Client: The target is ribosomal protein L7Ae/L30e/S12e/Gadd45 from Caldicellulosiruptor.

Target sequence: MSSSDIEALKTSQKTVGARQTAQAIQKGKAKVVFVAKDSDEWVVRDIIDMCKQKGIKLVFVDSKKELGKICGISVAASSAAIIE

Starting nanobody, numbered sequentially along the chain: EVQLVESGGGVVQPGRSLRLSCAASGFTLRDYIMHWVRQAPGKGLEWIGNILGFDLTYYNPSLKSLVTISRDDSTNTLYLQMNSLRAEDTAIYYCAKNKDDTWYSNPLQGIDYWGKGTLVTVSS

Predicted complex (target, then binder):
Amino acid sequence: MSSSDIEALKTSQKTVGARQTAQAIQKGKAKVVFVAKDSDEWVVRDIIDMCKQKGIKLVFVDSKKELGKICGISVAASSAAIIE
Amino acid sequence: EVQLVESGGGVVQPGRSLRLSCAASGFTLRDYIMHWVRQAPGKGLEWIGNILGFDLTYYNPSLKSLVTISRDDSTNTLYLQMNSLRAEDTAIYYCAKNKDDTWYSNPLQGIDYWGKGTLVTVSS
């Protein structure tokens, strides 16, 4: 369920932001990837495409502001990943 | 009550185009990941693609040059445009509703409601 994955994101080792998240996906370390619905298409398209190619679960969150809050940071985040 | 009603199927000649419609009631399409899936005679389900609640679309790589998914929020209707149809595109085409905001690694795992399907036969 997406709500259980969101709870897991709060307490797990994670990446926050598009660069770190993309690197984790490429290295095979991303377990679940989160993408904000209001993100720029060109950023999230690449992340989504990599997840689809590698079979990684994607969870969509309503906004970058909400994803940043879930990740425990004071700024917006377009994407994040659980890495453990 | 959730309902998905596909229409627009039928017999069509190879090389032609066809647009399928999926009228939804009981929920707002924009709030969910929506899928198109097909099943050719004697074959398993083949995921065609989806449209996310914020208008991004994604496609099965083997089909992406042939299909376009769109949504009309004012009529709560999902569309599948298919071009350059081939005999191998003969199938029952389903629209389907995802249960939540998760796009599972097997996209069919997320589907909680299926339309009844519309048959497309590509035949000379």
């Amino acid at each position: 369920m997406s709500s259980s994955d969101i709870e897991a994101l709060k307490t797990s080792q994670k990446t926050v932001g598009a660069r770190q998240t993309a690197q984790a996906i490429q290295k095979g370390k991303a377990k679940v990837v989160f993408v904000a619905k209001d993100s720029d298409e060109w950023v999230v398209r690449d992340i989504i495409d990599m997840c689809k190619q590698k079979g990684i679960k994607l969870v969509f969150v309503d906004s970058k502001k909400e994803l940043g809050k879930i990740c425990g940071i004071s700024v917006a985040a377009s994407s994040a990943a659980i890495i453990e | 009550e959730v309902q998905l009603v596909e229409s627009g199927g039928g017999v069509v000649q190879p090389g032609r185009s066809l647009r399928l419609s999926c009228a939804a009631s009981g929920f707002t399409l924009r709030d969910y990941i929506m899928h198109w899936v097909r099943q050719a005679p004697g074959k398993g389900l083949e995921w065609i693609g989806n449209i996310l609640g914020f208008d991004l679309t994604y496609y099965n790589p083997s089909l992406k040059s042939l299909v376009t998914i769109s949504r009309d929020d004012s009529t709560n209707t999902l569309y599948l445009q298919m071009n350059s149809l081939r005999a191998e595109d003969t199938a029952i085409y389903y629209c389907a509703k995802n249960k939540d905001d998760t796009w599972y690694s097997n996209p069919l795992q997320g589907i909680d409601y299926w339309g009844k399907g519309t048959l497309v036969t590509v035949s000379s």

Consultant: The structures and binding effects here are computed predictions, presumably reasonable guesses but not measurements.

Client: The first mutant swaps binder Tyr58 to Lys, Asp101 to Tyr and Trp103 to Ile. What happens?

Consultant: Tyr58 in CDR2 touches target Ile48. In CDR3, Asp101 forms a salt bridge with target Lys37 and a backbone hydrogen bond with Phe60, while Trp103 lies against target Ile48, Lys52, Leu58 and Phe60. The mutant is predicted to bind more weakly and has no reliable pose. No single swap can be blamed, and the start remains the working design.

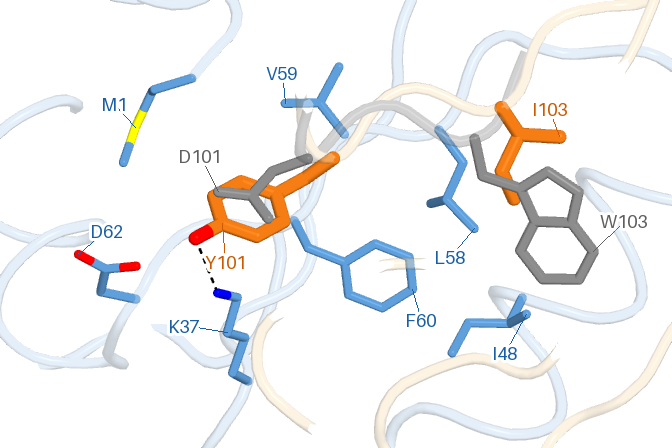
Asp101 to Tyr and Trp103 to Ile, with old side chains gray, new ones orange, and target residues including Lys37, Ile48 and Phe60 blue. Dashes in these pictures mark polar contacts in a single prediction; the discussion ignores those that don't recur across predictions.

Client: What about Leu52 to Gly, Leu56 to Ile and Thr102 to Ile?

Consultant: Leu52 and Leu56 in CDR2 touch target Phe60 and Glu41 respectively, and Thr102 in CDR3 touches target Lys57. Together the swaps are predicted to destabilize the complex. The binder's placement is uncertain, so contacts cannot explain why.

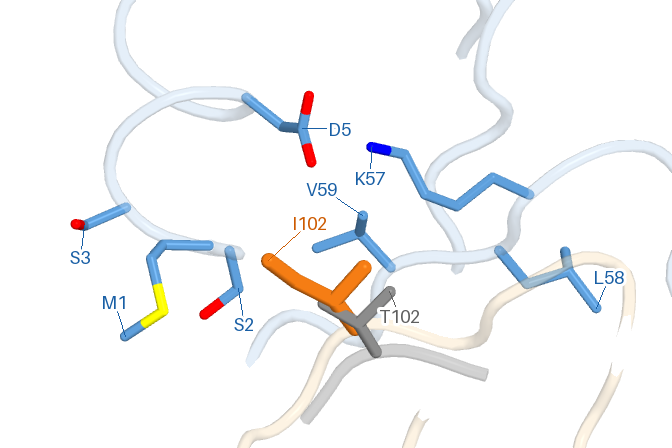
Thr102 to Ile, overlaid on the working design's pose near target Lys57, Leu58 and Val59.

Client: And Trp103 to Phe alone?

Consultant: Besides its packing, Trp103 makes a backbone hydrogen bond with target Leu58. Phe is predicted to weaken binding. No dependable pose emerges, but the smaller ring may fill this largely hydrophobic site less well.

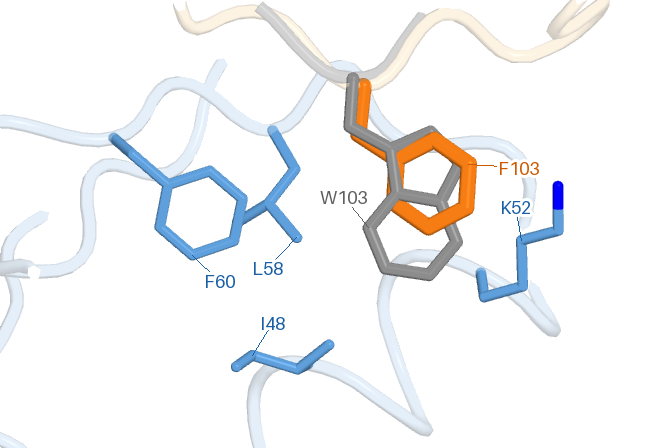
Trp103 to Phe beside target Ile48, Lys52, Leu58 and Phe60.

Client: How does Tyr58 to Ile fare?

Consultant: Tyr58 rests on Ile48 in a target helix. The mutant is inferior by the score, and its contacts are unclear. In this setting, a short branched side chain may cover the helix less well than a ring.

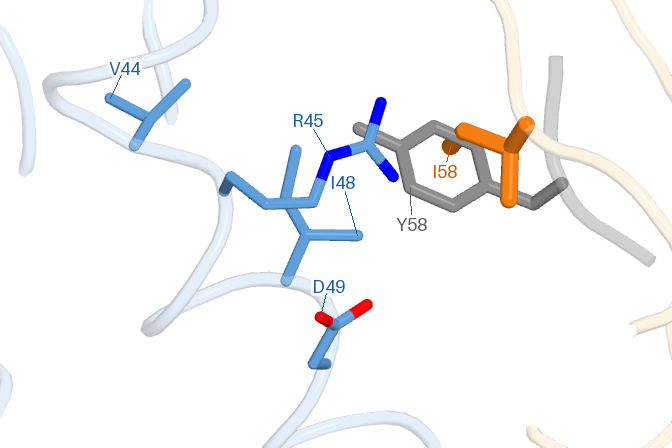
Tyr58 to Ile near target Val44, Arg45, Ile48 and Asp49.

Client: What does Thr102 to Tyr do?

Consultant: Thr102 sits against Lys57 on a target strand. Tyr is predicted to weaken binding. Its bulk might be hard to accommodate there, though no trustworthy pose confirms that.

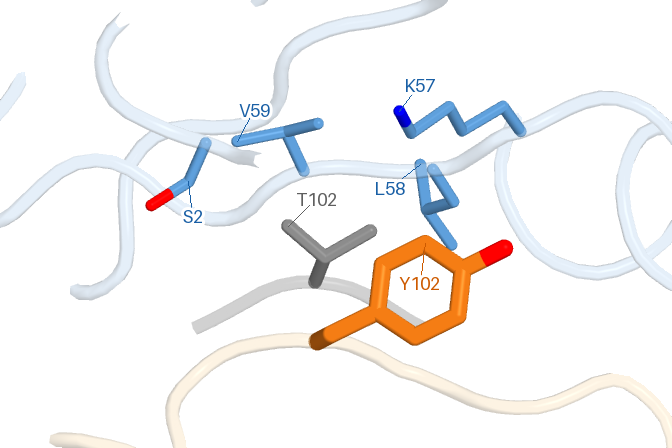
Thr102 to Tyr near target Ser2, Lys57 and Val59.

Client: And Trp103 to Val?

Consultant: Trp103 spans the target's helix at Ile48 and its strand at Leu58. Val is predicted to destabilize the complex, leaving the pose unresolved. Alongside Phe, this suggests that hydrophobicity without tryptophan's size and shape is insufficient.

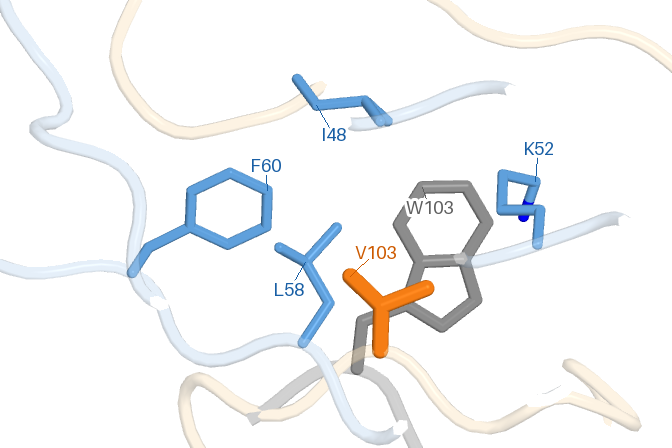
Trp103 to Val beside target Ile48, Lys52, Leu58 and Phe60.

Client: What about Ser105 to Pro?

Consultant: Ser105 in CDR3 touches Gly55 in a target loop. This mutant is predicted to bind more tightly and becomes the working design. Pro keeps that contact and adds target Lys57. Its ring probably supplies nonpolar packing and may stiffen CDR3.

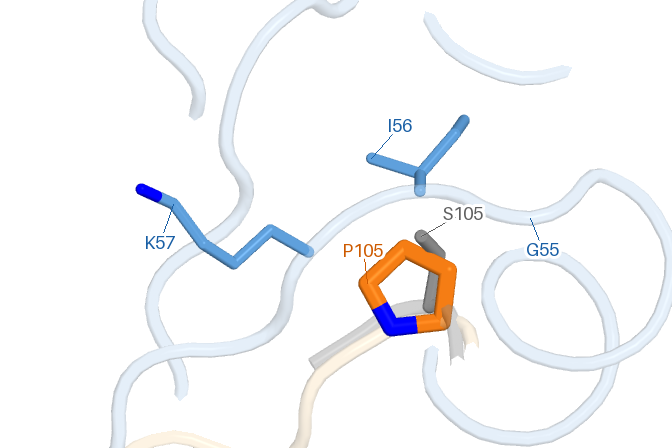
Ser105 to Pro beside target Gly55, Ile56 and Lys57.

Client: Next, binder Phe54 to Trp, Leu56 to Ile and Tyr58 to Asp?

Consultant: In CDR2, Phe54 touches target Lys37 and Phe60, Leu56 touches target Glu41, and Tyr58 touches target Ile48. The combination is predicted to strengthen binding, and all three swaps carry forward. Trp54 keeps the old contacts, adds target Val35, Glu41, Val44 and Ile48, and hydrogen-bonds to the backbone of target Ser39. Binder Ile56 adds target Arg45, while Asp58 shifts to target Lys52. Elsewhere, Trp103 gains target Cys51 but loses Ile48 and Phe60, and framework Trp47 leaves target Lys52. The larger ring at 54, with its hydrogen-bond donor, plausibly helps, but no swap is isolated.

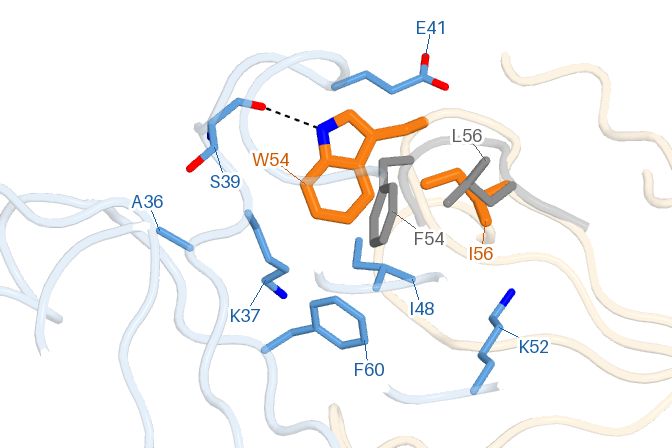
Phe54 to Trp and Leu56 to Ile near target Lys37, Ser39, Glu41 and Phe60, with the old binder overlaid on the new pose.

Client: What happens with Asp101 to Leu?

Consultant: Asp101 pairs with target Lys37 but also sits near the like-charged target Asp62. Leu is inferior by the score. It keeps the packing and the backbone bond to target Phe60 but loses the salt bridge, and Trp54 loses target Val35. The charge pair seems to outweigh any nearby repulsion.

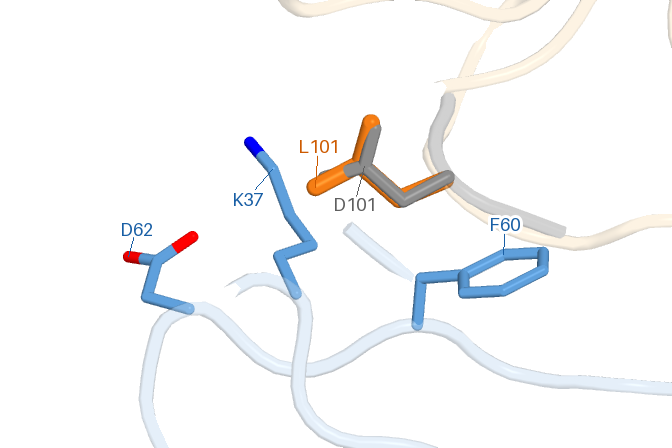
Asp101 to Leu beside target Lys37, Phe60 and Asp62.

Client: And Tyr104 to Phe?

Consultant: Tyr104 in CDR3 leans on target Lys57. Removing its hydroxyl is predicted to weaken binding. Phe retains that contact and adds target Met1, so the contacts do not explain the result.

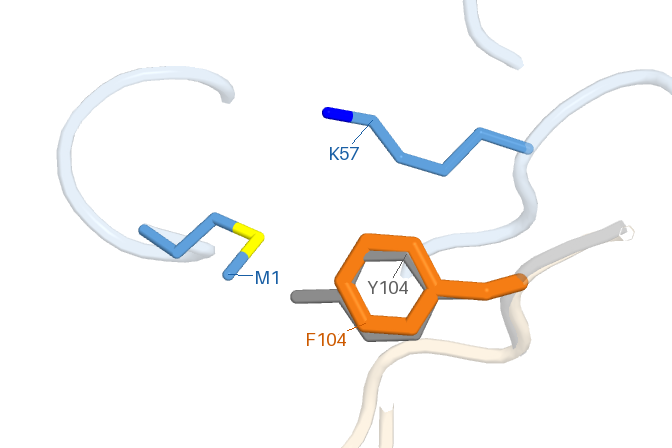
Tyr104 to Phe beside target Met1 and Lys57.

Client: How about Leu52 to Phe, Trp103 to Tyr and Asn106 to Asp?

Consultant: Leu52 touches target Phe60, and Trp103 now touches target Cys51, Lys52, Ile56 and Leu58. Asn106 in CDR3 has no consistent partner. The mutant is predicted to bind far more weakly. Phe52 still meets target Phe60, Asp106 remains unengaged, and Tyr103 trades target Cys51 and Ile56 for Phe60. Trp54 loses target Val35, Phe60 and the Ser39 hydrogen bond, so the combined swaps may act partly by unseating it.

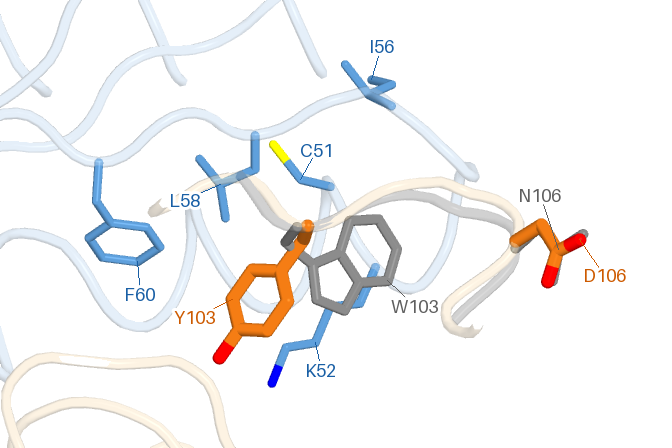
Trp103 to Tyr and Asn106 to Asp, with target Cys51, Lys52, Leu58 and Phe60.

Client: What does Gly53 to Phe do?

Consultant: Gly53 in CDR2 makes no lasting contact. Phe is predicted to stabilize the complex and joins the working design. It lies against target Lys37 and Phe60, probably covering enough nonpolar surface to offset Leu52 losing target Phe60 and Trp103 losing target Cys51.

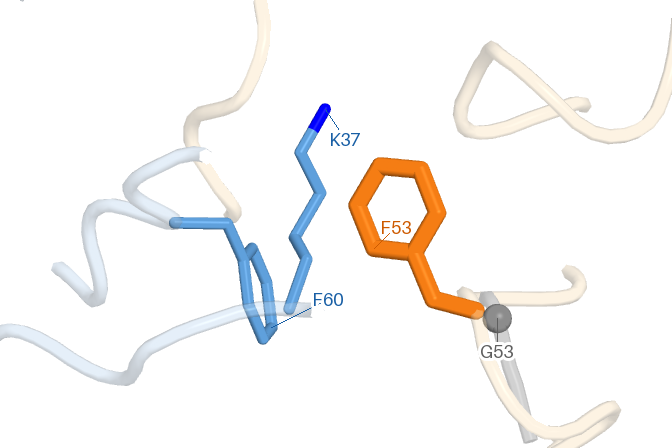
Gly53 to Phe beside target Lys37 and Phe60.

Client: And Leu52 to Asn?

Consultant: Leu52 now only grazes target Ile48 and Phe60. Predicted binding is essentially unchanged, so Leu stays. Asn is equally peripheral, which likely explains the tolerance.

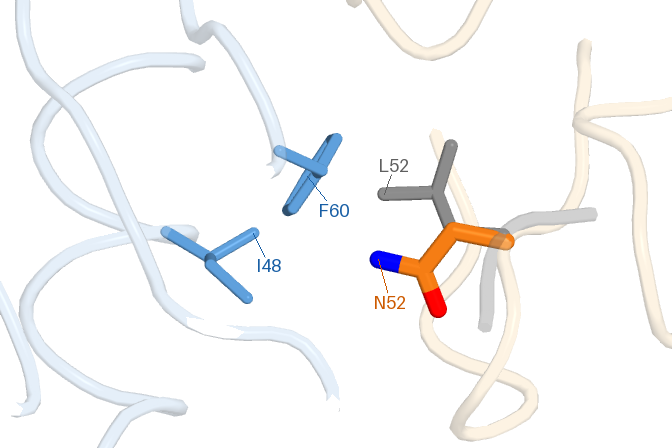
Leu52 to Asn near target Ile48 and Phe60.

Client: What about Asp58 to Trp?

Consultant: Asp58 touches target Lys52. Trp is superior by the score and enters the working design. It covers both Ile48 and Lys52 on the target helix, whose hydrocarbon portions probably suit a broad ring. Trp54 also gains packing against target Ser39, although binder Ile56 loses target Glu41 and binder Thr57 loses a backbone hydrogen bond to target Lys52.

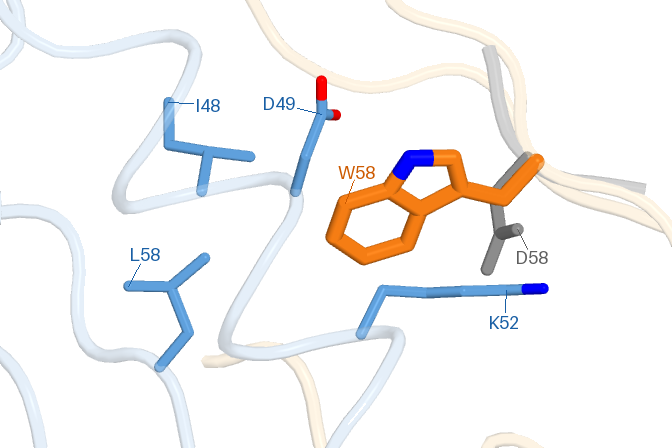
Asp58 to Trp near target Ile48, Asp49, Lys52 and Leu58.

Client: How does Phe53 to Asp fare?

Consultant: Phe53 rests on target Lys37 and Phe60. Asp is predicted to destabilize the complex. It touches the lysine without forming a salt bridge and loses Phe60, suggesting that packing matters more here than negative charge.

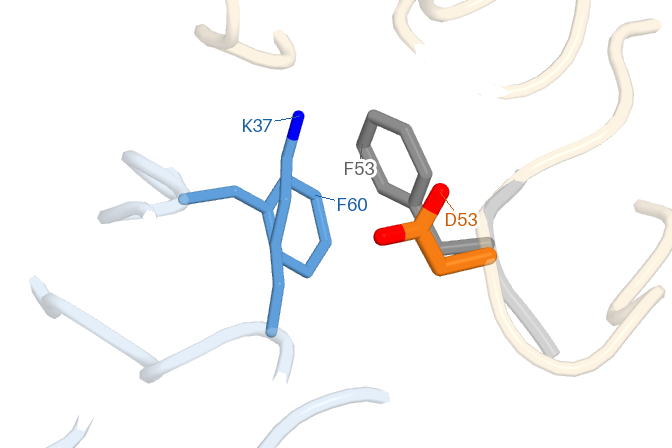
Phe53 to Asp beside target Lys37 and Phe60.

Client: And Phe53 to Ile?

Consultant: This replaces the same ring against target Lys37 and Phe60, and the mutant is predicted to bind more weakly. Ile keeps both contacts, but Ile33 in CDR1 loses target Phe60, and Trp54 loses target Val35 and the Ser39 hydrogen bond. The branched shape may unsettle its neighbours.

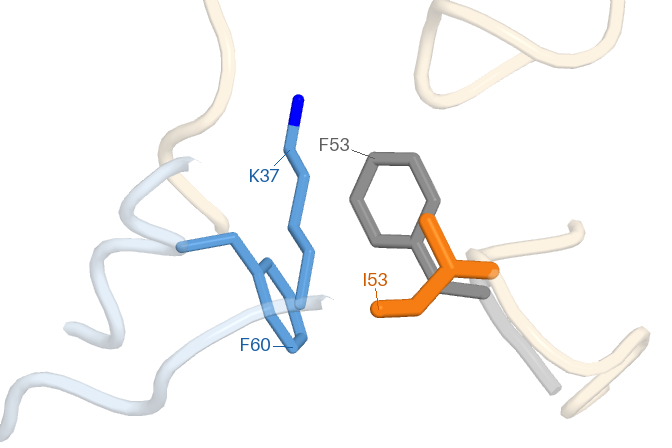
Phe53 to Ile beside target Lys37 and Phe60.

Client: What about Trp54 to Pro, Asp101 to Tyr and Thr102 to Arg?

Consultant: Trp54 nestles between the target's helix and strands, Asp101 pairs with target Lys37, and Thr102 touches target Lys57 and Val59. These swaps are predicted to weaken binding greatly, with no credible pose. Removing both the indole and the charge is a plausible cause, but the effects cannot be separated.

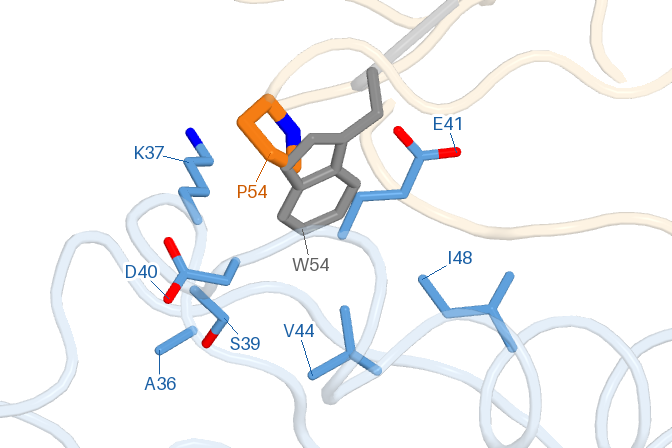
Trp54 to Pro near target Lys37, Ser39, Glu41, Val44 and Ile48.

Client: Which design is best overall?

Consultant: The working design with Phe53, Trp54, Ile56, Trp58 and Pro105. It is predicted to bind far more tightly than the start, with a confidently modelled interface.

Its sequence: EVQLVESGGGVVQPGRSLRLSCAASGFTLRDYIMHWVRQAPGKGLEWIGNILFWDITWYNPSLKSLVTISRDDSTNTLYLQMNSLRAEDTAIYYCAKNKDDTWYPNPLQGIDYWGKGTLVTVSS

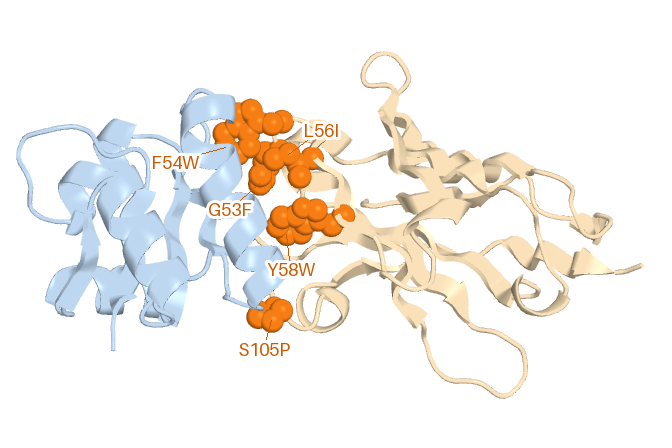
The final complex, with the target pale blue, the binder pale orange and side chains that differ from the start as orange spheres.

Client: So what does this target want from a binder?

Consultant: The predictions favor large aromatics in CDR2: Phe53 against target Lys37 and Phe60, and Trp58 across target Ile48 and Lys52. Trp54 packs broadly and bonds to the backbone of target Ser39, though it and binder Ile56 are supported only as part of a combined swap.

In CDR3, whose backbone pairs with target Leu58 and Phe60, they favor an acidic Asp101 facing target Lys37, a full-sized Trp103, and Thr102, Tyr104 and Pro105 around target Lys57. Binder position 52 tolerates Asn once Phe53 is present.

They argue against shrinking Trp103, neutralizing Asp101, putting Tyr at 102, removing the Tyr104 hydroxyl, or replacing the ring at 53 with Asp or Ile and the ring at 58 with Ile.